# Side-chain swaps in a minibinder against a Roseburia transglutaminase-like protein

The target is a transglutaminase-like domain-containing protein from Roseburia, and the sequence used here may be just one domain of it.

Target sequence: MDMSLLQTKMKPATPLPELQTVEDIYRWIDENIAYGWQDKDGGTHTSEMKDFRRLYRTMSVTETLRQKIGTCIEQVALMHELLDAIGIPNQMYCCRIFEPDDYGNLEEEEHMHCFLLYFQNGKTYHMEHPNVEQKGIYEYPTEEAALRTITEYYVKLRGGKESPTTCFSGVPAGVSFREFNAFINHLA

Its site centres on the strand from Thr165 to Gly170. On one side lie Phe98 and the loop holding Pro100; on the other is a helix bearing Arg148, Thr151 and Val155. The C-terminal stretch around Leu187 borders the site.

Starting binder, 64 residues: MRLRVSRRELRRLIRLSYRIARELRRALRRATGLDVSPVFVFVLRPTSDPDEVDVDISLSIFRQ

Structure prediction before any mutation:
Amino acid sequence: MDMSLLQTKMKPATPLPELQTVEDIYRWIDENIAYGWQDKDGGTHTSEMKDFRRLYRTMSVTETLRQKIGTCIEQVALMHELLDAIGIPNQMYCCRIFEPDDYGNLEEEEHMHCFLLYFQNGKTYHMEHPNVEQKGIYEYPTEEAALRTITEYYVKLRGGKESPTTCFSGVPAGVSFREFNAFINHLA
Amino acid sequence: MRLRVSRRELRRLIRLSYRIARELRRALRRATGLDVSPVFVFVLRPTSDPDEVDVDISLSIFRQ
């Protein structure tokens, strides 16, 4: 029997890779997932961010595995699923930097980054892959310490000329980028 | 500091925090000569009420 015929009538979910450790997960993502995004018409983009906000469509984990591209959102969601599969507690975060204009009006977020913290042996770890300049796994004594260091990174990235408000939102499991963005914008 | 606030209250807190941070930066520069970045950090967690949010607010001061 040709199993490919059975699968042709259905687009099966791409299974999660079978990985055993956090290091295996990080290496697999590094080797298999490039930074990129899918627009609402199904086009893929790996080097251009023109009209990203208007055209971006969040991919599911299954689609991310098939397309082998992802923004911070897709890559963090994939990390979350892979860590869950091996029973490691973790939290997805989205960081938004608010830079009001001279009259105190909040502008739409110009800088947003999703990242993941995982928890082992009473410590907190920041798994970073989408931000190429900060790729790695970083250890902290607490979740609070991790968030403080990540805030310092964004302050330094902006040259320290502004005093932005940093807002970290824990992303519930299964929340799409559109749902999360609506939550954040509704609060603003 | 931990608060449970409405969406309107959160927006006002974010706006206020930015103004306070700017004034604090200016005051510290005048008083000490240090160029620092005071930054309010908000950690938001959803509640069962979609019109409310749990907020953990802190202030961190970073040297330029």

The binder pairs its second strand with the target's strand and lays its first helix alongside. All structures here are computed, so every effect on binding is a prediction rather than a measurement. Each candidate is built from the current lead, the best design so far, and compared with it. Residues numbered up to 64 are the binder's; higher numbers are the target's.

## Tyr18Phe/Val39Ser/Ser60Tyr

This combination is predicted to improve binding. On the binder's helix, Tyr18 rested against target Pro100, whereas Phe18 also reaches Phe98, Glu99 and Thr165. Shedding the hydroxyl may let the ring settle into this largely nonpolar patch. On the strands, Ser39 gives up most of valine's contact with Val155, while Tyr60 lies against Arg148, which serine only grazed. Credit cannot be divided among the swaps, and all three enter the current lead.

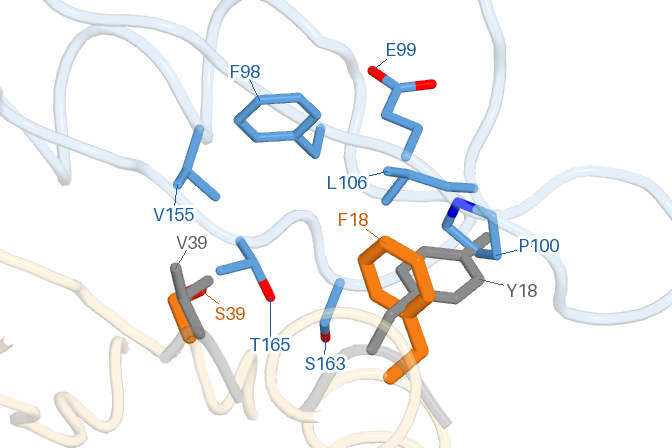
Tyr18Phe and Val39Ser near target Phe98, Pro100 and Val155, with old side chains gray, new ones orange and target residues blue. Throughout, dashed lines are the polar contacts of just the one model drawn; some don't hold up in repeat predictions, and the text doesn't count them.

## Arg25Thr/Phe42Tyr

Predicted affinity falls sharply with this pair. Arg25 reached from the helix to hydrogen-bond with the target backbone at Gly160 and Lys161, and the shorter threonine loses those bonds. Tyr42 preserves the strand pairing but loses phenylalanine's contact with Cys167, perhaps because a hydroxyl is hard to bury there. Binder Ser17 also loses its hydrogen bond to Thr165.

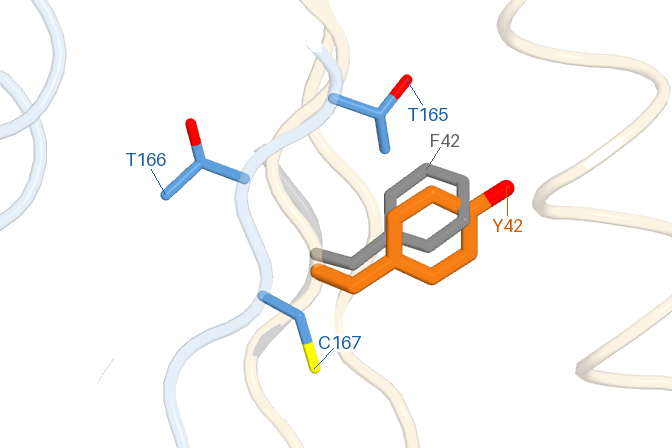
Phe42Tyr beside target Thr165, Thr166 and Cys167.

## Arg15Gln/Phe18Tyr

Here the modelled interaction gets weaker. Gln15 leans on target Leu106, which arginine only brushed. Restoring tyrosine at 18, however, shrinks the ring's footprint to Pro100 again. That makes the hydroxyl the likelier cause, although the glutamine is not tested alone.

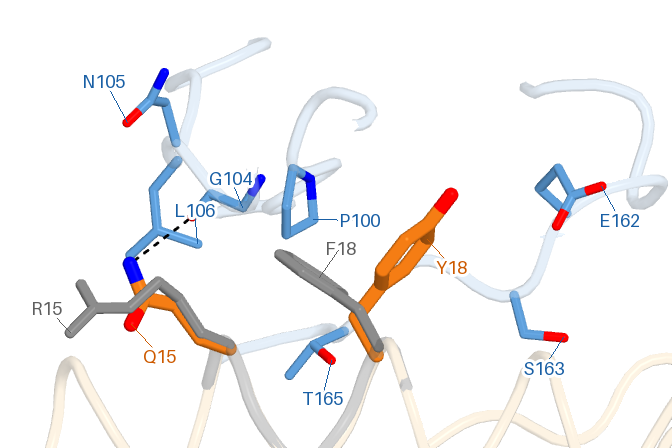
Arg15Gln and Phe18Tyr near target Pro100, Leu106 and Thr165.

## Arg11Thr/Val41Ala

Computed binding goes up for this candidate. Arg11 made only glancing contact, while the compact Thr11 meets target Leu106 and hydrogen-bonds to the backbone of Ala188. On the pairing strand, Ala41 keeps valine's contact with Phe168 but lets go of Thr151. The threonine offers the readier explanation, though either swap could contribute. Both are carried into the current lead.

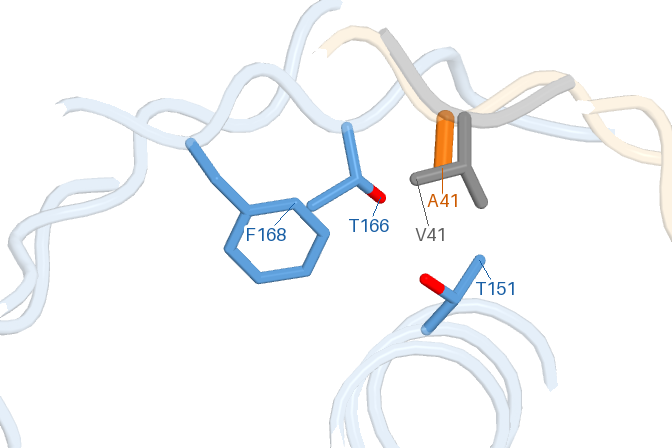
Val41Ala beside target Thr151, Thr166 and Phe168.

## Thr11Val/Asp51Thr/Phe62Lys

These swaps are predicted to impair binding severely, and the candidate cannot be placed on the target with confidence. Valine removes the hydroxyl of Thr11, which had bonded to Ala188, while loop residue Asp51 had hardly any contact to lose. Phe62, on the third strand, covered target Arg148, Thr151, Glu152 and Val155. A flexible, charged lysine is plausibly a poor substitute for that ring.

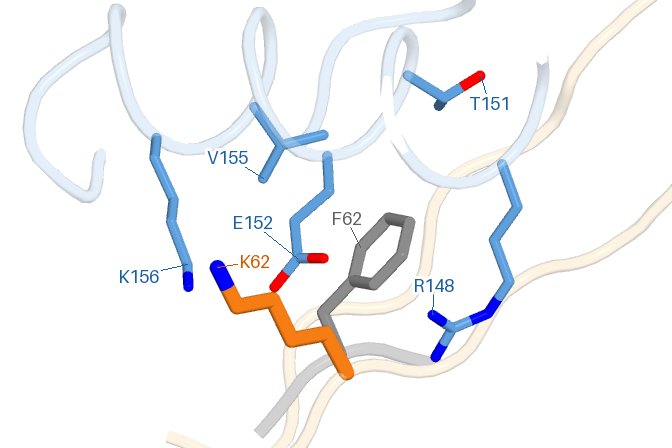
Phe62Lys laid onto the earlier design's pose, near target Arg148, Thr151, Glu152 and Val155.

## Ser39Asn/Tyr60Gln

The modelled interaction becomes much weaker, and the binder shifts position. In the current lead, Ser39 hydrogen-bonds to the backbone of target Pro164; the larger asparagine sits against Val155 instead. Gln60 hydrogen-bonds to Thr151 and still meets Arg148, but lacks tyrosine's flat face. Phe18 also slips away from Glu99 and Thr165, so the new bond comes with losses elsewhere.

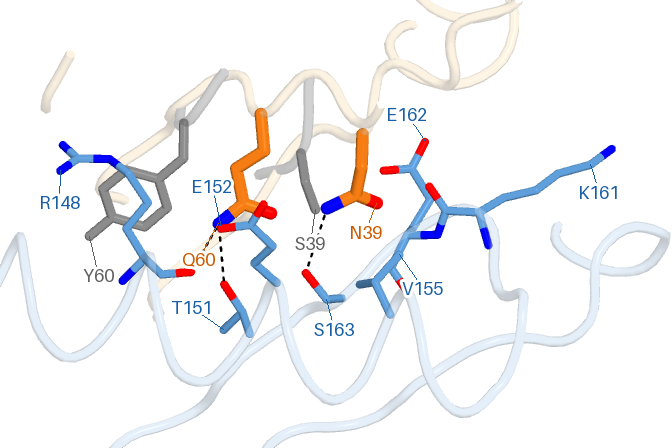
Ser39Asn and Tyr60Gln near target Arg148, Thr151 and Val155.

## Arg7Lys/Phe18Tyr

With these two swaps, computed binding drops steeply. Arg7, early in the helix, lay against target His186 and bonded to its backbone, whereas lysine only skims the area. Tyr18 once more retains just Pro100, surrendering Phe98, Glu99, Pro164 and Thr165. This recurring pattern suggests that the patch accommodates the hydroxyl poorly.

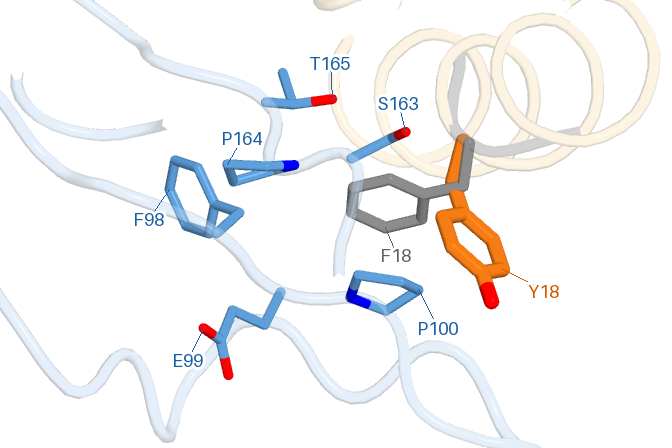
Phe18Tyr among target Phe98, Glu99, Pro100, Pro164 and Thr165.

## Leu44Ile/Tyr60Phe

Predicted affinity falls for this conservative pair. Ile44 keeps leucine's contacts on the pairing strand, adding Cys167 and a backbone hydrogen bond to Gly170. Phe60 covers Arg148 and Thr151 as tyrosine did. These local contacts do not explain the decline, though farther away Thr11 parts from target Leu106, and Arg22 loses its packing against Glu162.

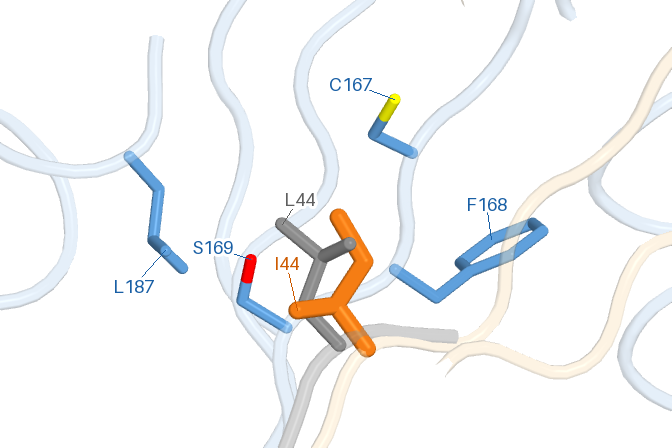
Leu44Ile near target Cys167, Phe168 and Leu187.

## Ile14Tyr/Arg15Glu/Phe62Leu

A large loss of binding is predicted, with no reliable placement of the binder. Ile14 nestled among target Phe98, Leu106 and Cys167, where tyrosine may be too bulky. Arg15 donated a hydrogen bond to the backbone of Gly104, which a charged glutamate side chain cannot do. Leu62 remains hydrophobic but offers the target helix less surface than phenylalanine. Any of these could be responsible.

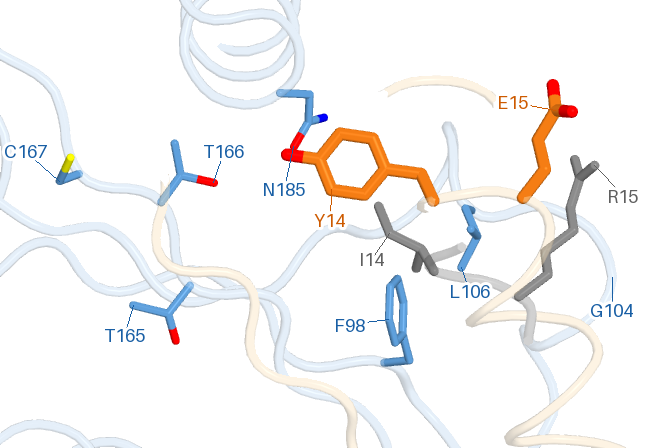
Ile14Tyr and Arg15Glu near target Phe98, Gly104, Leu106 and Cys167.

## Arg7Pro/Phe18Trp

Computed binding goes down a long way. Pro7 still touches target His186 but loses the hydrogen bond, and proline can disturb a helix. Trp18 keeps Phe98, Glu99 and Pro100, yet trades Pro164 and Thr165 for Leu106, as though the larger ring has to sit differently. The salt bridge from binder Arg22 to Glu162 also disappears.

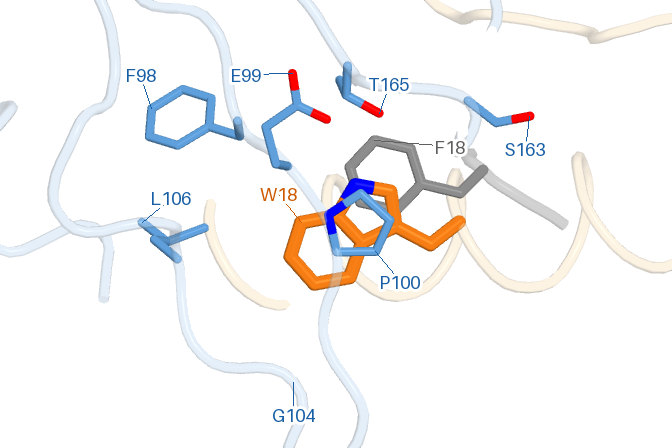
Phe18Trp near target Phe98, Pro100, Leu106 and Thr165.

## Arg7Lys/Pro46Leu

The modelled interaction gets stronger with this pair. Pro46, in the loop after the pairing strand, had no lasting contact; leucine reaches target Pro172 and Phe183, a natural hydrophobic match. Lys7 keeps the backbone hydrogen bond to His186 and moves its packing from that residue to Leu187. Lysine is evidently tolerated here, which casts more suspicion on tyrosine in Arg7Lys/Phe18Tyr. Lys7 and Leu46 join the current lead.

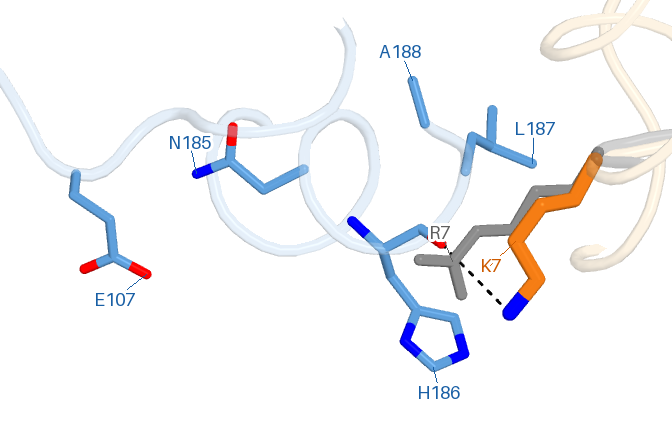
Arg7Lys beside target His186, Leu187 and Ala188.

## Phe18Asn/Phe62His

Replacing both phenylalanines is predicted to impair binding greatly. Asn18 hydrogen-bonds to target Phe98 and Thr165 but loses the ring's packing against Phe98, Glu99 and Pro164. His62 keeps Thr151, Glu152 and Val155 while losing Arg148. Polar groups pay a price for leaving water, and the new bonds probably cannot make up for the lost nonpolar surface.

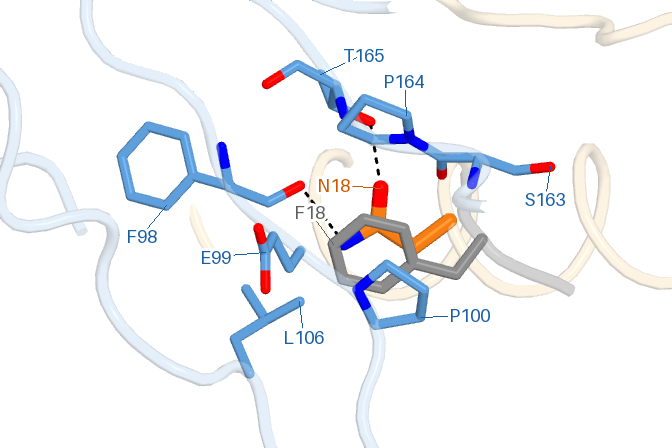
Phe18Asn near target Phe98, Pro100 and Thr165.

## Thr11Arg/Phe18Ile

This time predicted affinity falls. Arg11 exchanges threonine's contact with target Tyr103 for one with Leu106 and a salt bridge to Glu107. Ile18 touches Phe98, Pro100 and Tyr103 but misses Glu99 and Pro164. Hydrophobicity alone may not suffice at 18, since a branched chain cannot reproduce a flat ring.

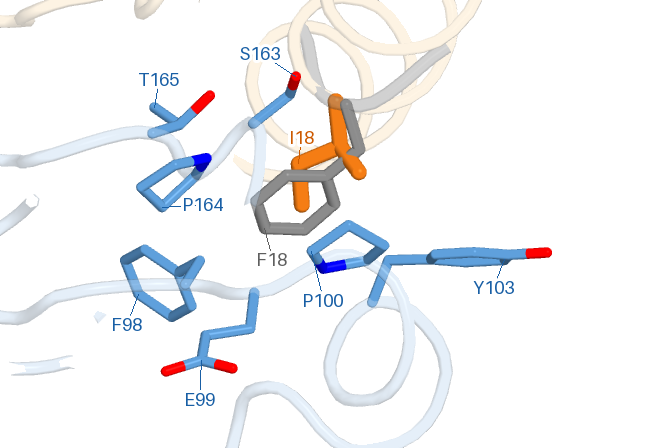
Phe18Ile near target Phe98, Pro100, Tyr103 and Pro164.

## Arg22Gly/Phe40Leu

Computed binding goes down with these swaps. Glycine removes Arg22's packing and salt bridge with target Glu162 and may loosen the helix; nearby Arg25 also loses its bond to Gly160. Leu40 pairs with Thr166 through its backbone just as phenylalanine did, so the visible losses point toward position 22.

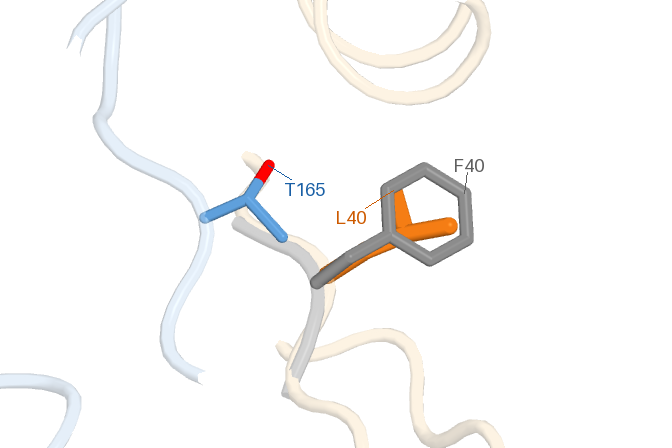
Phe40Leu beside target Thr165.

## Phe40Asp/Leu44Tyr/Tyr60Arg

Predicted affinity plunges, and the candidate's position on the target is uncertain. Aspartate, a poor strand former, replaces a residue that paired with target Thr166. Tyrosine may crowd the spot where Leu44 met Cys167, and Arg60 would put a positive charge beside Arg148, where tyrosine lay. These explanations remain conjectures.

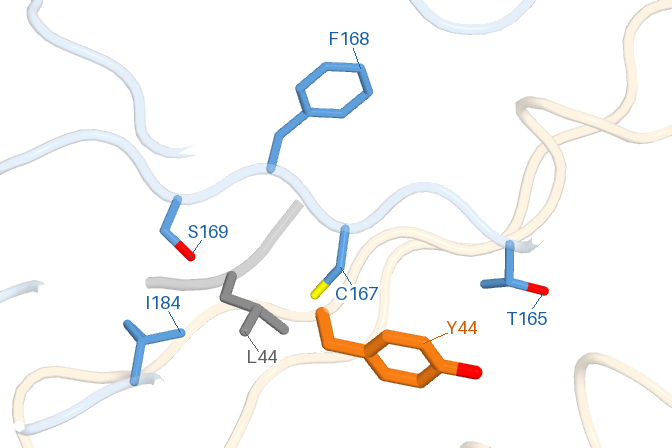
Leu44Tyr laid onto the earlier design's pose, near target Cys167, Phe168 and Ser169.

## What this target wants from a binder

The best design overall carries Arg7Lys/Arg11Thr/Tyr18Phe/Val39Ser/Val41Ala/Pro46Leu/Ser60Tyr. It is predicted to bind far better than the starting binder, with a confidently modelled interface.

Final binder: MRLRVSKRELTRLIRLSFRIARELRRALRRATGLDVSPSFAFVLRLTSDPDEVDVDISLYIFRQ

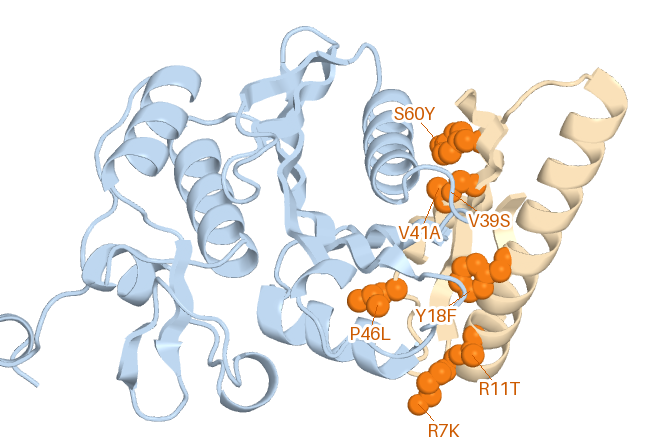
The final complex, with the target pale blue, the binder pale orange and side chains that differ from the start as orange spheres.

The predictions favor a binder strand whose backbone, at Phe40, Phe42 and Leu44, pairs with target Thr166 and Phe168, with nonpolar side chains at 42 and 44 covering Cys167. Small Ser39 bonds to the backbone of Pro164, and hydrophobic Leu46 reaches Pro172 and Phe183.

On the helix, they favor Ile14 and Phe18 against the target's Phe98 patch, and compact Thr11 near Tyr103. Polar anchors surround these: Lys7 to His186, Ser17 to Thr165, Arg22 to Glu162 and Arg25 to Gly160. On the third strand, aromatic Tyr60 and Phe62 cover the target helix from Arg148 to Val155.

Because the swaps always came in groups, single-position lessons remain inferences. The predictions argue most consistently against replacing Phe18, whether with a hydroxyl-bearing, larger, branched or polar side chain. They also disfavor polar or smaller substitutes for Phe62, giving up the ring at 60, and shortening Arg22 or Arg25.